Designing a nanobody against a RelE/ParE family toxin

The target is a type II toxin-antitoxin system RelE/ParE family toxin from Actinomycetes: MTPKKGLVARPLKSSEFAIEHVTSQAVTGWRDIVATQKSSAADAWNRLTKAPNQSDPKCHQLKGQLATIVRDGVEHDQWQYELSGGARIWFYIEGGTVKIVHVFTRHPNQTK

The starting nanobody, with residues numbered sequentially along the chain: EVQLVESGGGLVQAGGSLRLSCVASGITVSTHALAWYRQPPGNERDWVATIFEDIIDYADSVKGRFTVSRDNAKNTLYLQMNSLEPEDTATYYCWDFQYDIWGQGTLVTVSS

Here is the predicted structure of the unmutated complex.
Amino acid sequence: MTPKKGLVARPLKSSEFAIEHVTSQAVTGWRDIVATQKSSAADAWNRLTKAPNQSDPKCHQLKGQLATIVRDGVEHDQWQYELSGGARIWFYIEGGTVKIVHVFTRHPNQTK
Amino acid sequence: EVQLVESGGGLVQAGGSLRLSCVASGITVSTHALAWYRQPPGNERDWVATIFEDIIDYADSVKGRFTVSRDNAKNTLYLQMNSLEPEDTATYYCWDFQYDIWGQGTLVTVSS
Repeated sequence: MTPKKGLVARPLKSSEFAIEHVTSQAVTGWRDIVATQKSSAADAWNRLTKAPNQSDPKCHQLKGQLATIVRDGVEHDQWQYELSGGARIWFYIEGGTVKIVHVFTRHPNQTK
Repeated sequence: EVQLVESGGGLVQAGGSLRLSCVASGITVSTHALAWYRQPPGNERDWVATIFEDIIDYADSVKGRFTVSRDNAKNTLYLQMNSLEPEDTATYYCWDFQYDIWGQGTLVTVSS
């Protein structure tokens, strides 16, 4: 298989979290926000690699029944990062890695 | 016990239409994040569409041809598939993201 030319990823410090997509929707959704909201995607990357589990208005554990997510029989705290423009990343943290499960993109019917 | 049961698959000619159903029990379709995925023969499951509250997202390959809807009284999620192409041939699954529960799948075969 021929290696694909492309952008060089930012290397991570040993103190930073890795980020993985764990669904094909997360792959597609992340690609879309990188293509359409480059600055917001960069802000999300920086936040998720540095302090994904620090609560503030943009990044926090979801509430109610959404506060947890089950993956492979294991229950995890479910978090949301909200990008400018209303896109949202849902993720959990496992072993120093941010696991992106969904990336909701902005739609005409969204309330924000 | 949470269960998702898909139905409505079958053989259809290219250009045709089908509506798939996913009947849920043990969860409420109006409050859960639910998705349609499909698995083409010999390939991995690939995202089709997601519905959560009033947010509906589609994969690029199905936008404008597929529509997700739900009937809360019947606790059922629908996938209306129009302008079907041979590339849409797959086993279609509904998925409860929150509990990581899949239905058994329903086979859609689109012939040329």

All structures and outcomes here are computed, with effects on binding inferred from models of the complex and not from measurement.

What happens when the binder's CDR3 changes from Y to M at position 99, where the tyrosine only grazes the target's V70? The modelled interaction gets stronger, and this candidate becomes the incumbent, the best design so far and the base for the next swap. Methionine makes equally light contact with V70, but the binder's D100 now rests against that valine too. The gain may come from the loop settling differently around a slimmer, more flexible side chain.

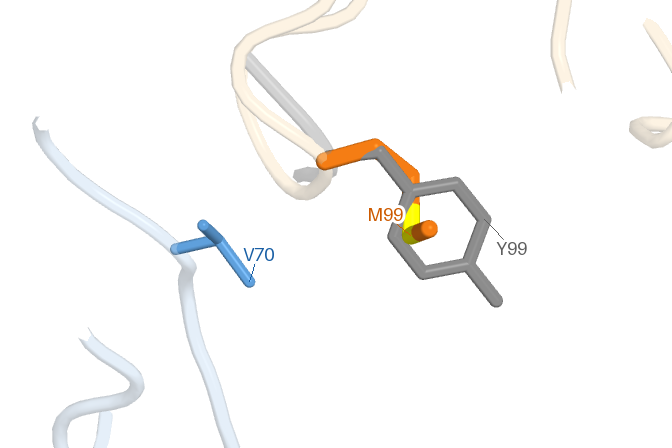
Y to M at position 99 beside the target's V70, with the old side chain in gray, the new one in orange and target residues in blue. These views use one predicted model apiece and draw its polar contacts as dashes; the discussion ignores those that don't recur across predictions.

How does I to L at position 56 fare, given that this CDR2 isoleucine hydrogen-bonds through its backbone to the target's R106? Predicted affinity falls, so the incumbent stays. Leucine keeps no lasting contact with the target, and the binder's D100 loses its contact with V70. Since the lost hydrogen bond belongs to the backbone, the side chain probably acts indirectly, through the local shape of the chain.

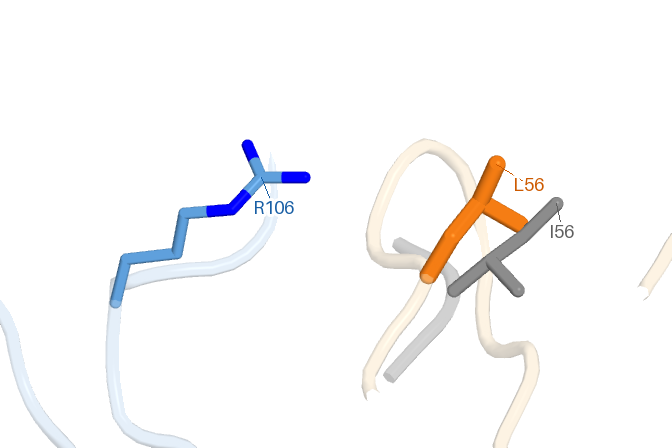
I to L at position 56, with the target's R106.

What about D to N at position 100? This CDR3 aspartate lies against the target's V70 and R71 and hydrogen-bonds to the backbone of D72, close to that residue's own negative charge. The swap is predicted to destabilize the complex severely and is dropped. The model no longer places the binder with any confidence, so there are no new contacts to read. Asparagine keeps the size but removes the charge, which suggests that attraction to R71, a salt bridge in the starting model, outweighs repulsion from D72.

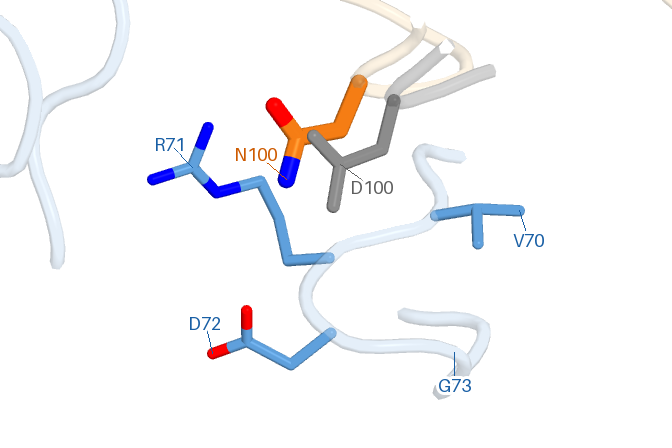
D to N at position 100, with the target's V70, R71, D72 and G73.

Where does W to H at position 95 lead, when the tryptophan at the base of CDR3 leans on the target's T23? This candidate is predicted to bind far more weakly, and tryptophan stays. Histidine finds no stable partner on the target, and the binder's F97 loses its contact with the target's W90. The large indole ring may both reach the target and prop up CDR3, jobs that a smaller, more polar ring would do poorly.

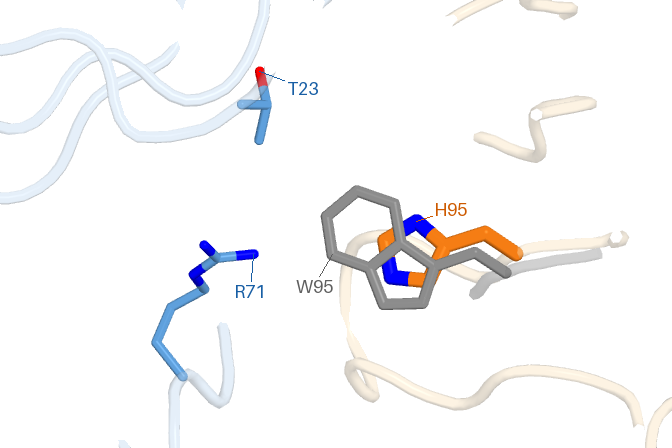
W to H at position 95, with the target's T23 and R71.

Position 97 of CDR3 holds a phenylalanine that sits against the target's W90, V101 and H102, so what does F to L do there? Predicted affinity rises, and the leucine joins M99 in a new incumbent. It keeps all three contacts and adds I69. A compact, branched hydrocarbon probably fits this largely nonpolar patch of target strands better than a broad, flat ring.

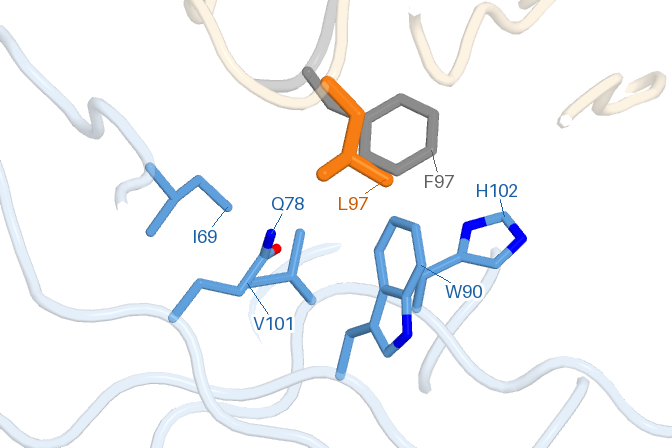
F to L at position 97, among the target's I69, Q78, W90, V101 and H102.

What follows from T to A at position 50, a CDR2 threonine that both touches and hydrogen-bonds to the target's H102? The swap is predicted to diminish binding and is not kept. Alanine has no hydroxyl to make the bond and only just reaches the histidine. Threonine seems to offer a useful combination here, a polar group on a side chain just large enough to fill the space.

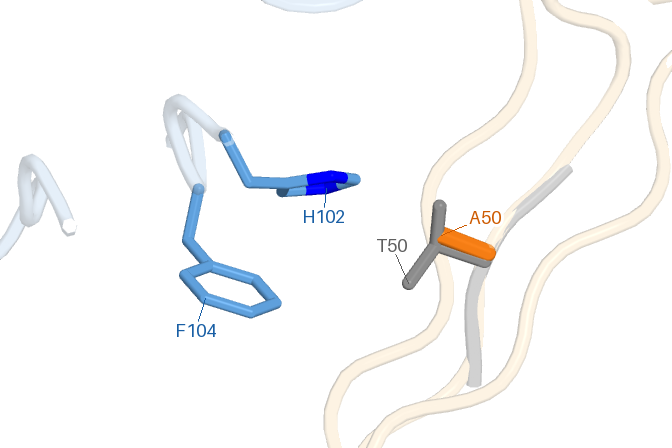
T to A at position 50, with the target's H102 and F104.

And F to Y at position 52, where the CDR2 ring nestles among the target's L66, W90 and F104? The modelled interaction gets weaker, leaving phenylalanine in place. Tyrosine touches the same three residues, so the contacts alone do not explain the loss. Its hydroxyl may be costly to bury among nonpolar side chains without a hydrogen-bonding partner.

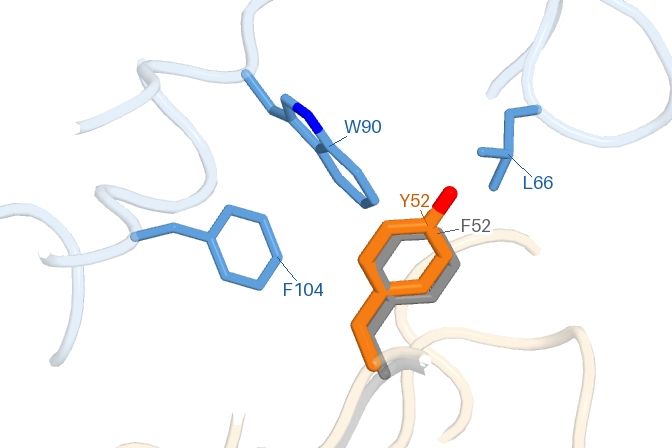
F to Y at position 52, with the target's L66, W90 and F104.

What comes of Q to K at position 98? This CDR3 glutamine touches the target's L66, hydrogen-bonds to the backbone of Q65 and pairs backbone to backbone with V70. The swap is predicted to stabilize the complex, and the incumbent now carries L97, K98 and M99. Lysine keeps both hydrogen bonds, lies along Q65 and T68 instead of L66, and bonds to the backbone and side chain of T68. Its long reach and hydrogen-donating tip probably account for the gain, which comes even though the binder's W95 loses contact with T23.

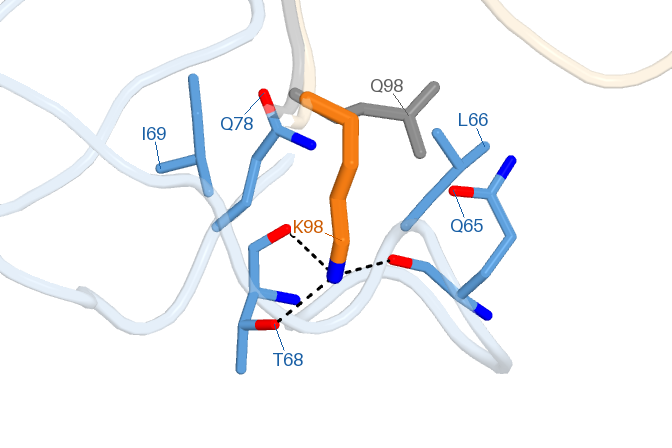
Q to K at position 98, with the target's Q65, L66, T68, I69 and Q78.

Does T to N at position 31 matter, where the CDR1 threonine makes a backbone hydrogen bond to the target's Q65? Predicted affinity is about level, and the incumbent is retained. Asparagine makes the same bond. A contact through the backbone can plausibly be supplied by either of these small polar residues.

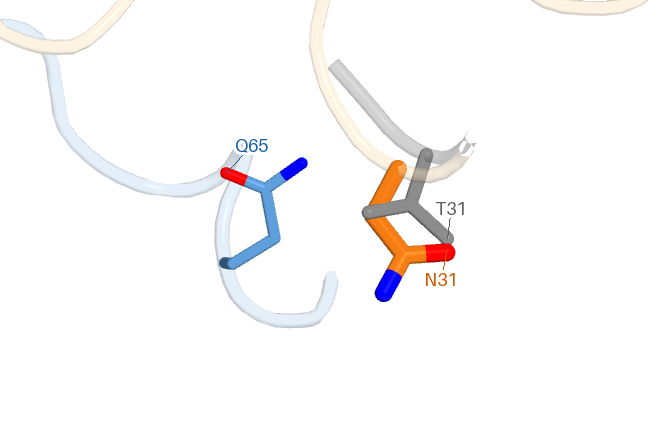
T to N at position 31, with the target's Q65.

How does the complex respond to L to Y at position 97, the binder leucine seated against the target's I69, W90, V101 and H102? The candidate is predicted to bind more weakly and is set aside. Tyrosine keeps those four contacts and also touches and hydrogen-bonds to Q78, while the binder's H32 gains a hydrogen bond to Q65. More contacts need not mean a better fit. As with the original phenylalanine, an aromatic ring may be too bulky or rigid for this site.

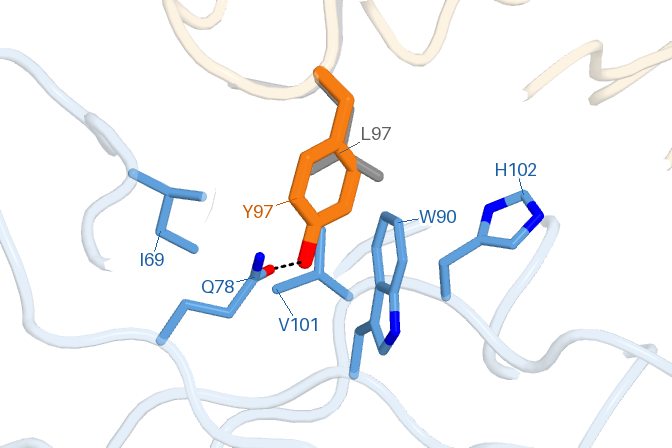
L to Y at position 97, among the target's I69, Q78, W90, V101 and H102.

What does I to M at position 56 bring, now that the incumbent's isoleucine has no consistent contact with the target? The modelled interaction is essentially unchanged, so isoleucine stays. Methionine merely brushes the target's R106, probably too lightly to count.

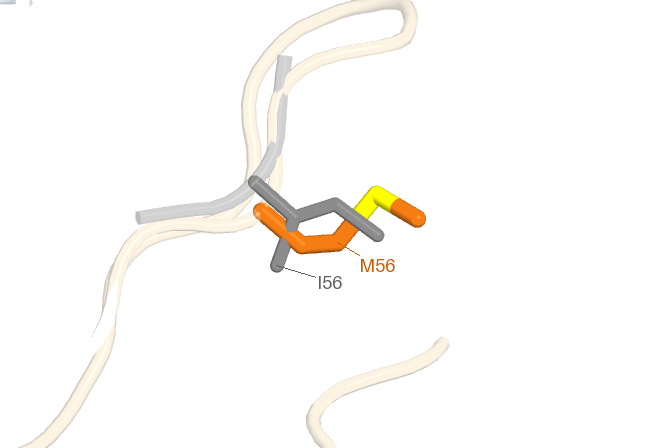
I to M at position 56, with no target residue close enough to be drawn.

What is the effect of H to Q at position 32, a CDR1 histidine in faint contact with the target's Q65? Predicted binding holds about steady, and the swap is not adopted. Glutamine forms a hydrogen bond to Q65, but the binder's D100 no longer lies against R71. The two changes may offset each other, or the new bond may be worth little more than the bonds to water it replaces.

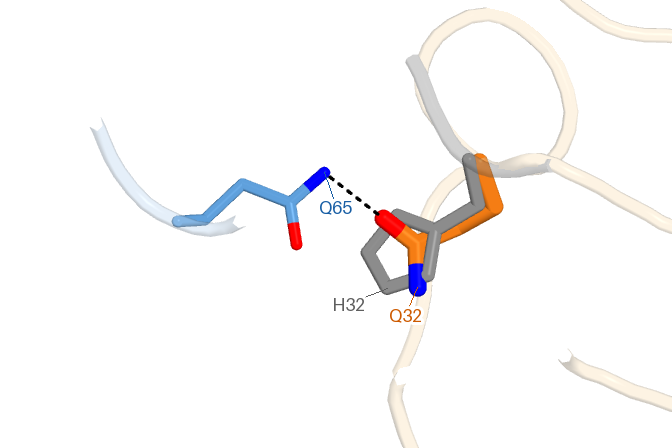
H to Q at position 32, with the target's Q65.

How about I to K at position 56, putting a positive charge where the binder's isoleucine stays largely clear of the target? Predicted affinity hardly moves, and the incumbent stands. Lysine finds no lasting partner either. Elsewhere, the binder's W47 picks up the target's T28, while its A33 loses W90. In this background the position seems to lie at the edge of the interface, where a long, flexible side chain can point into solvent.

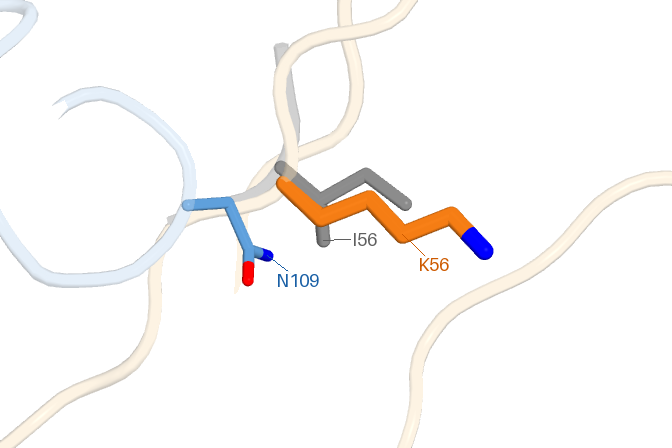
I to K at position 56, with the target's N109.

What results from D to Y at position 57, where the CDR2 aspartate skims the target's V103, F104, T105 and R106? The swap is predicted to destabilize the complex and is discarded. Tyrosine settles against F104, and contacts shift well away from the swap. The binder's W95 regains T23, its L97 and K98 form backbone hydrogen bonds to R71, and its D100 moves away from D72, losing the hydrogen bond there. The bulky ring may nudge the whole binder into a less favorable position, and losing a negative charge near R106 could also contribute.

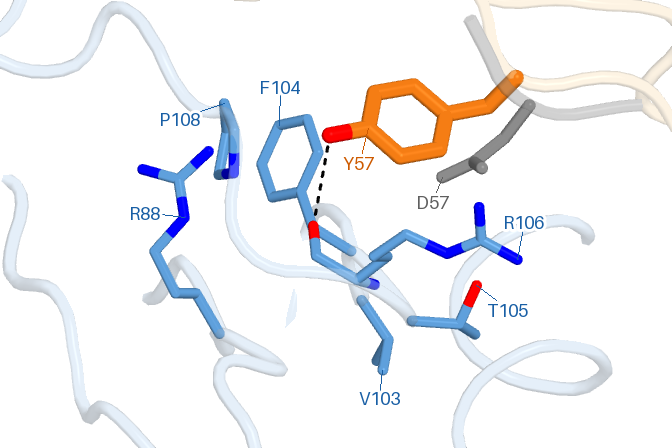
D to Y at position 57, with the target's R88, V103, F104, T105, R106 and P108.

What does the model make of T to R at position 50, the binder threonine that rests on and hydrogen-bonds to the target's H102? Predicted affinity falls steeply, and threonine is kept. No reliable arrangement of the complex emerges. A long, charged arginine probably cannot fit where threonine meets the histidine, so the position appears to suit neither much more bulk nor, judging by alanine, less.

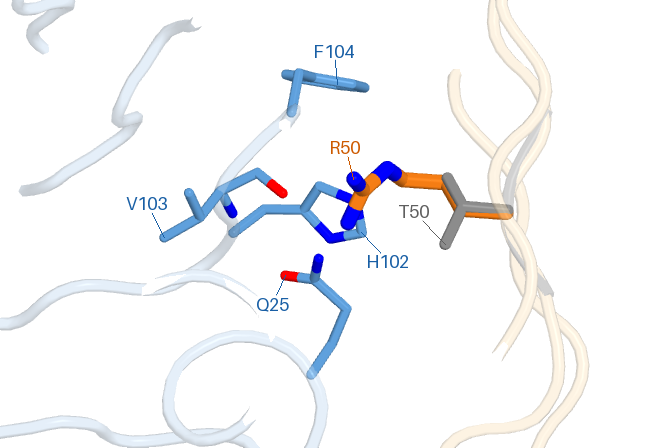
T to R at position 50, laid onto the earlier design's pose, with the target's Q25, H102, V103 and F104.

And what of L to R at position 97, where the binder's leucine contacts the target's I69, W90, V101 and H102? This is predicted to diminish binding sharply, and the incumbent remains. The binder's placement becomes too uncertain to assign contacts. The likely cause is the cost of forcing a large, charged group into a mostly nonpolar site.

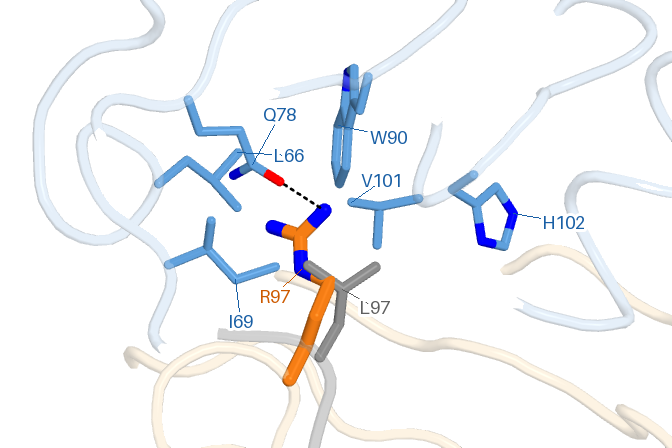
L to R at position 97, with the target's L66, I69, Q78, W90, V101 and H102.

Which design comes out best overall? It is the one with three neighboring CDR3 swaps: F to L at position 97, Q to K at position 98 and Y to M at position 99. It is predicted to bind far more tightly than the starting nanobody, and its interface is modelled with confidence.

Its sequence is: EVQLVESGGGLVQAGGSLRLSCVASGITVSTHALAWYRQPPGNERDWVATIFEDIIDYADSVKGRFTVSRDNAKNTLYLQMNSLEPEDTATYYCWDLKMDIWGQGTLVTVSS

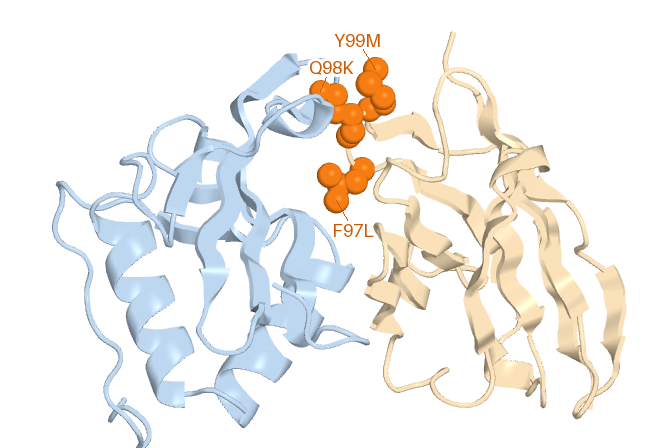
The whole final complex, with the target in pale blue, the binder in pale orange and the side chains that differ from the start as orange spheres.

So what does this target want from a binder? The predictions favor nonpolar side chains of the right shape around the target's W90: a compact leucine at binder position 97, reaching I69, V101 and H102 as well, and a phenylalanine at 52, reaching L66 and F104. Nearby they favor a small hydrogen-bonding threonine at 50, facing the target's H102. Along CDR3 they prefer lysine at 98 to bond with the target's Q65 and T68, methionine over tyrosine at 99, and a negative aspartate at 100 beside the target's R71. Tryptophan at 95 is also worth keeping, perhaps as support for the loop. The binder's framework residues D46 and W47 hydrogen-bond to the target's S24, but their importance is untested.

Binder positions 31, 32 and 56 accept some swaps without predicted gain, although leucine at 56 is unfavorable in the earlier background where it is tried. The predictions argue most strongly against arginine at 50 or 97, histidine at 95 and neutral asparagine at 100. They also disfavor alanine at 50 and tyrosine at 52, 57 or 97, even where the ring brings extra contacts.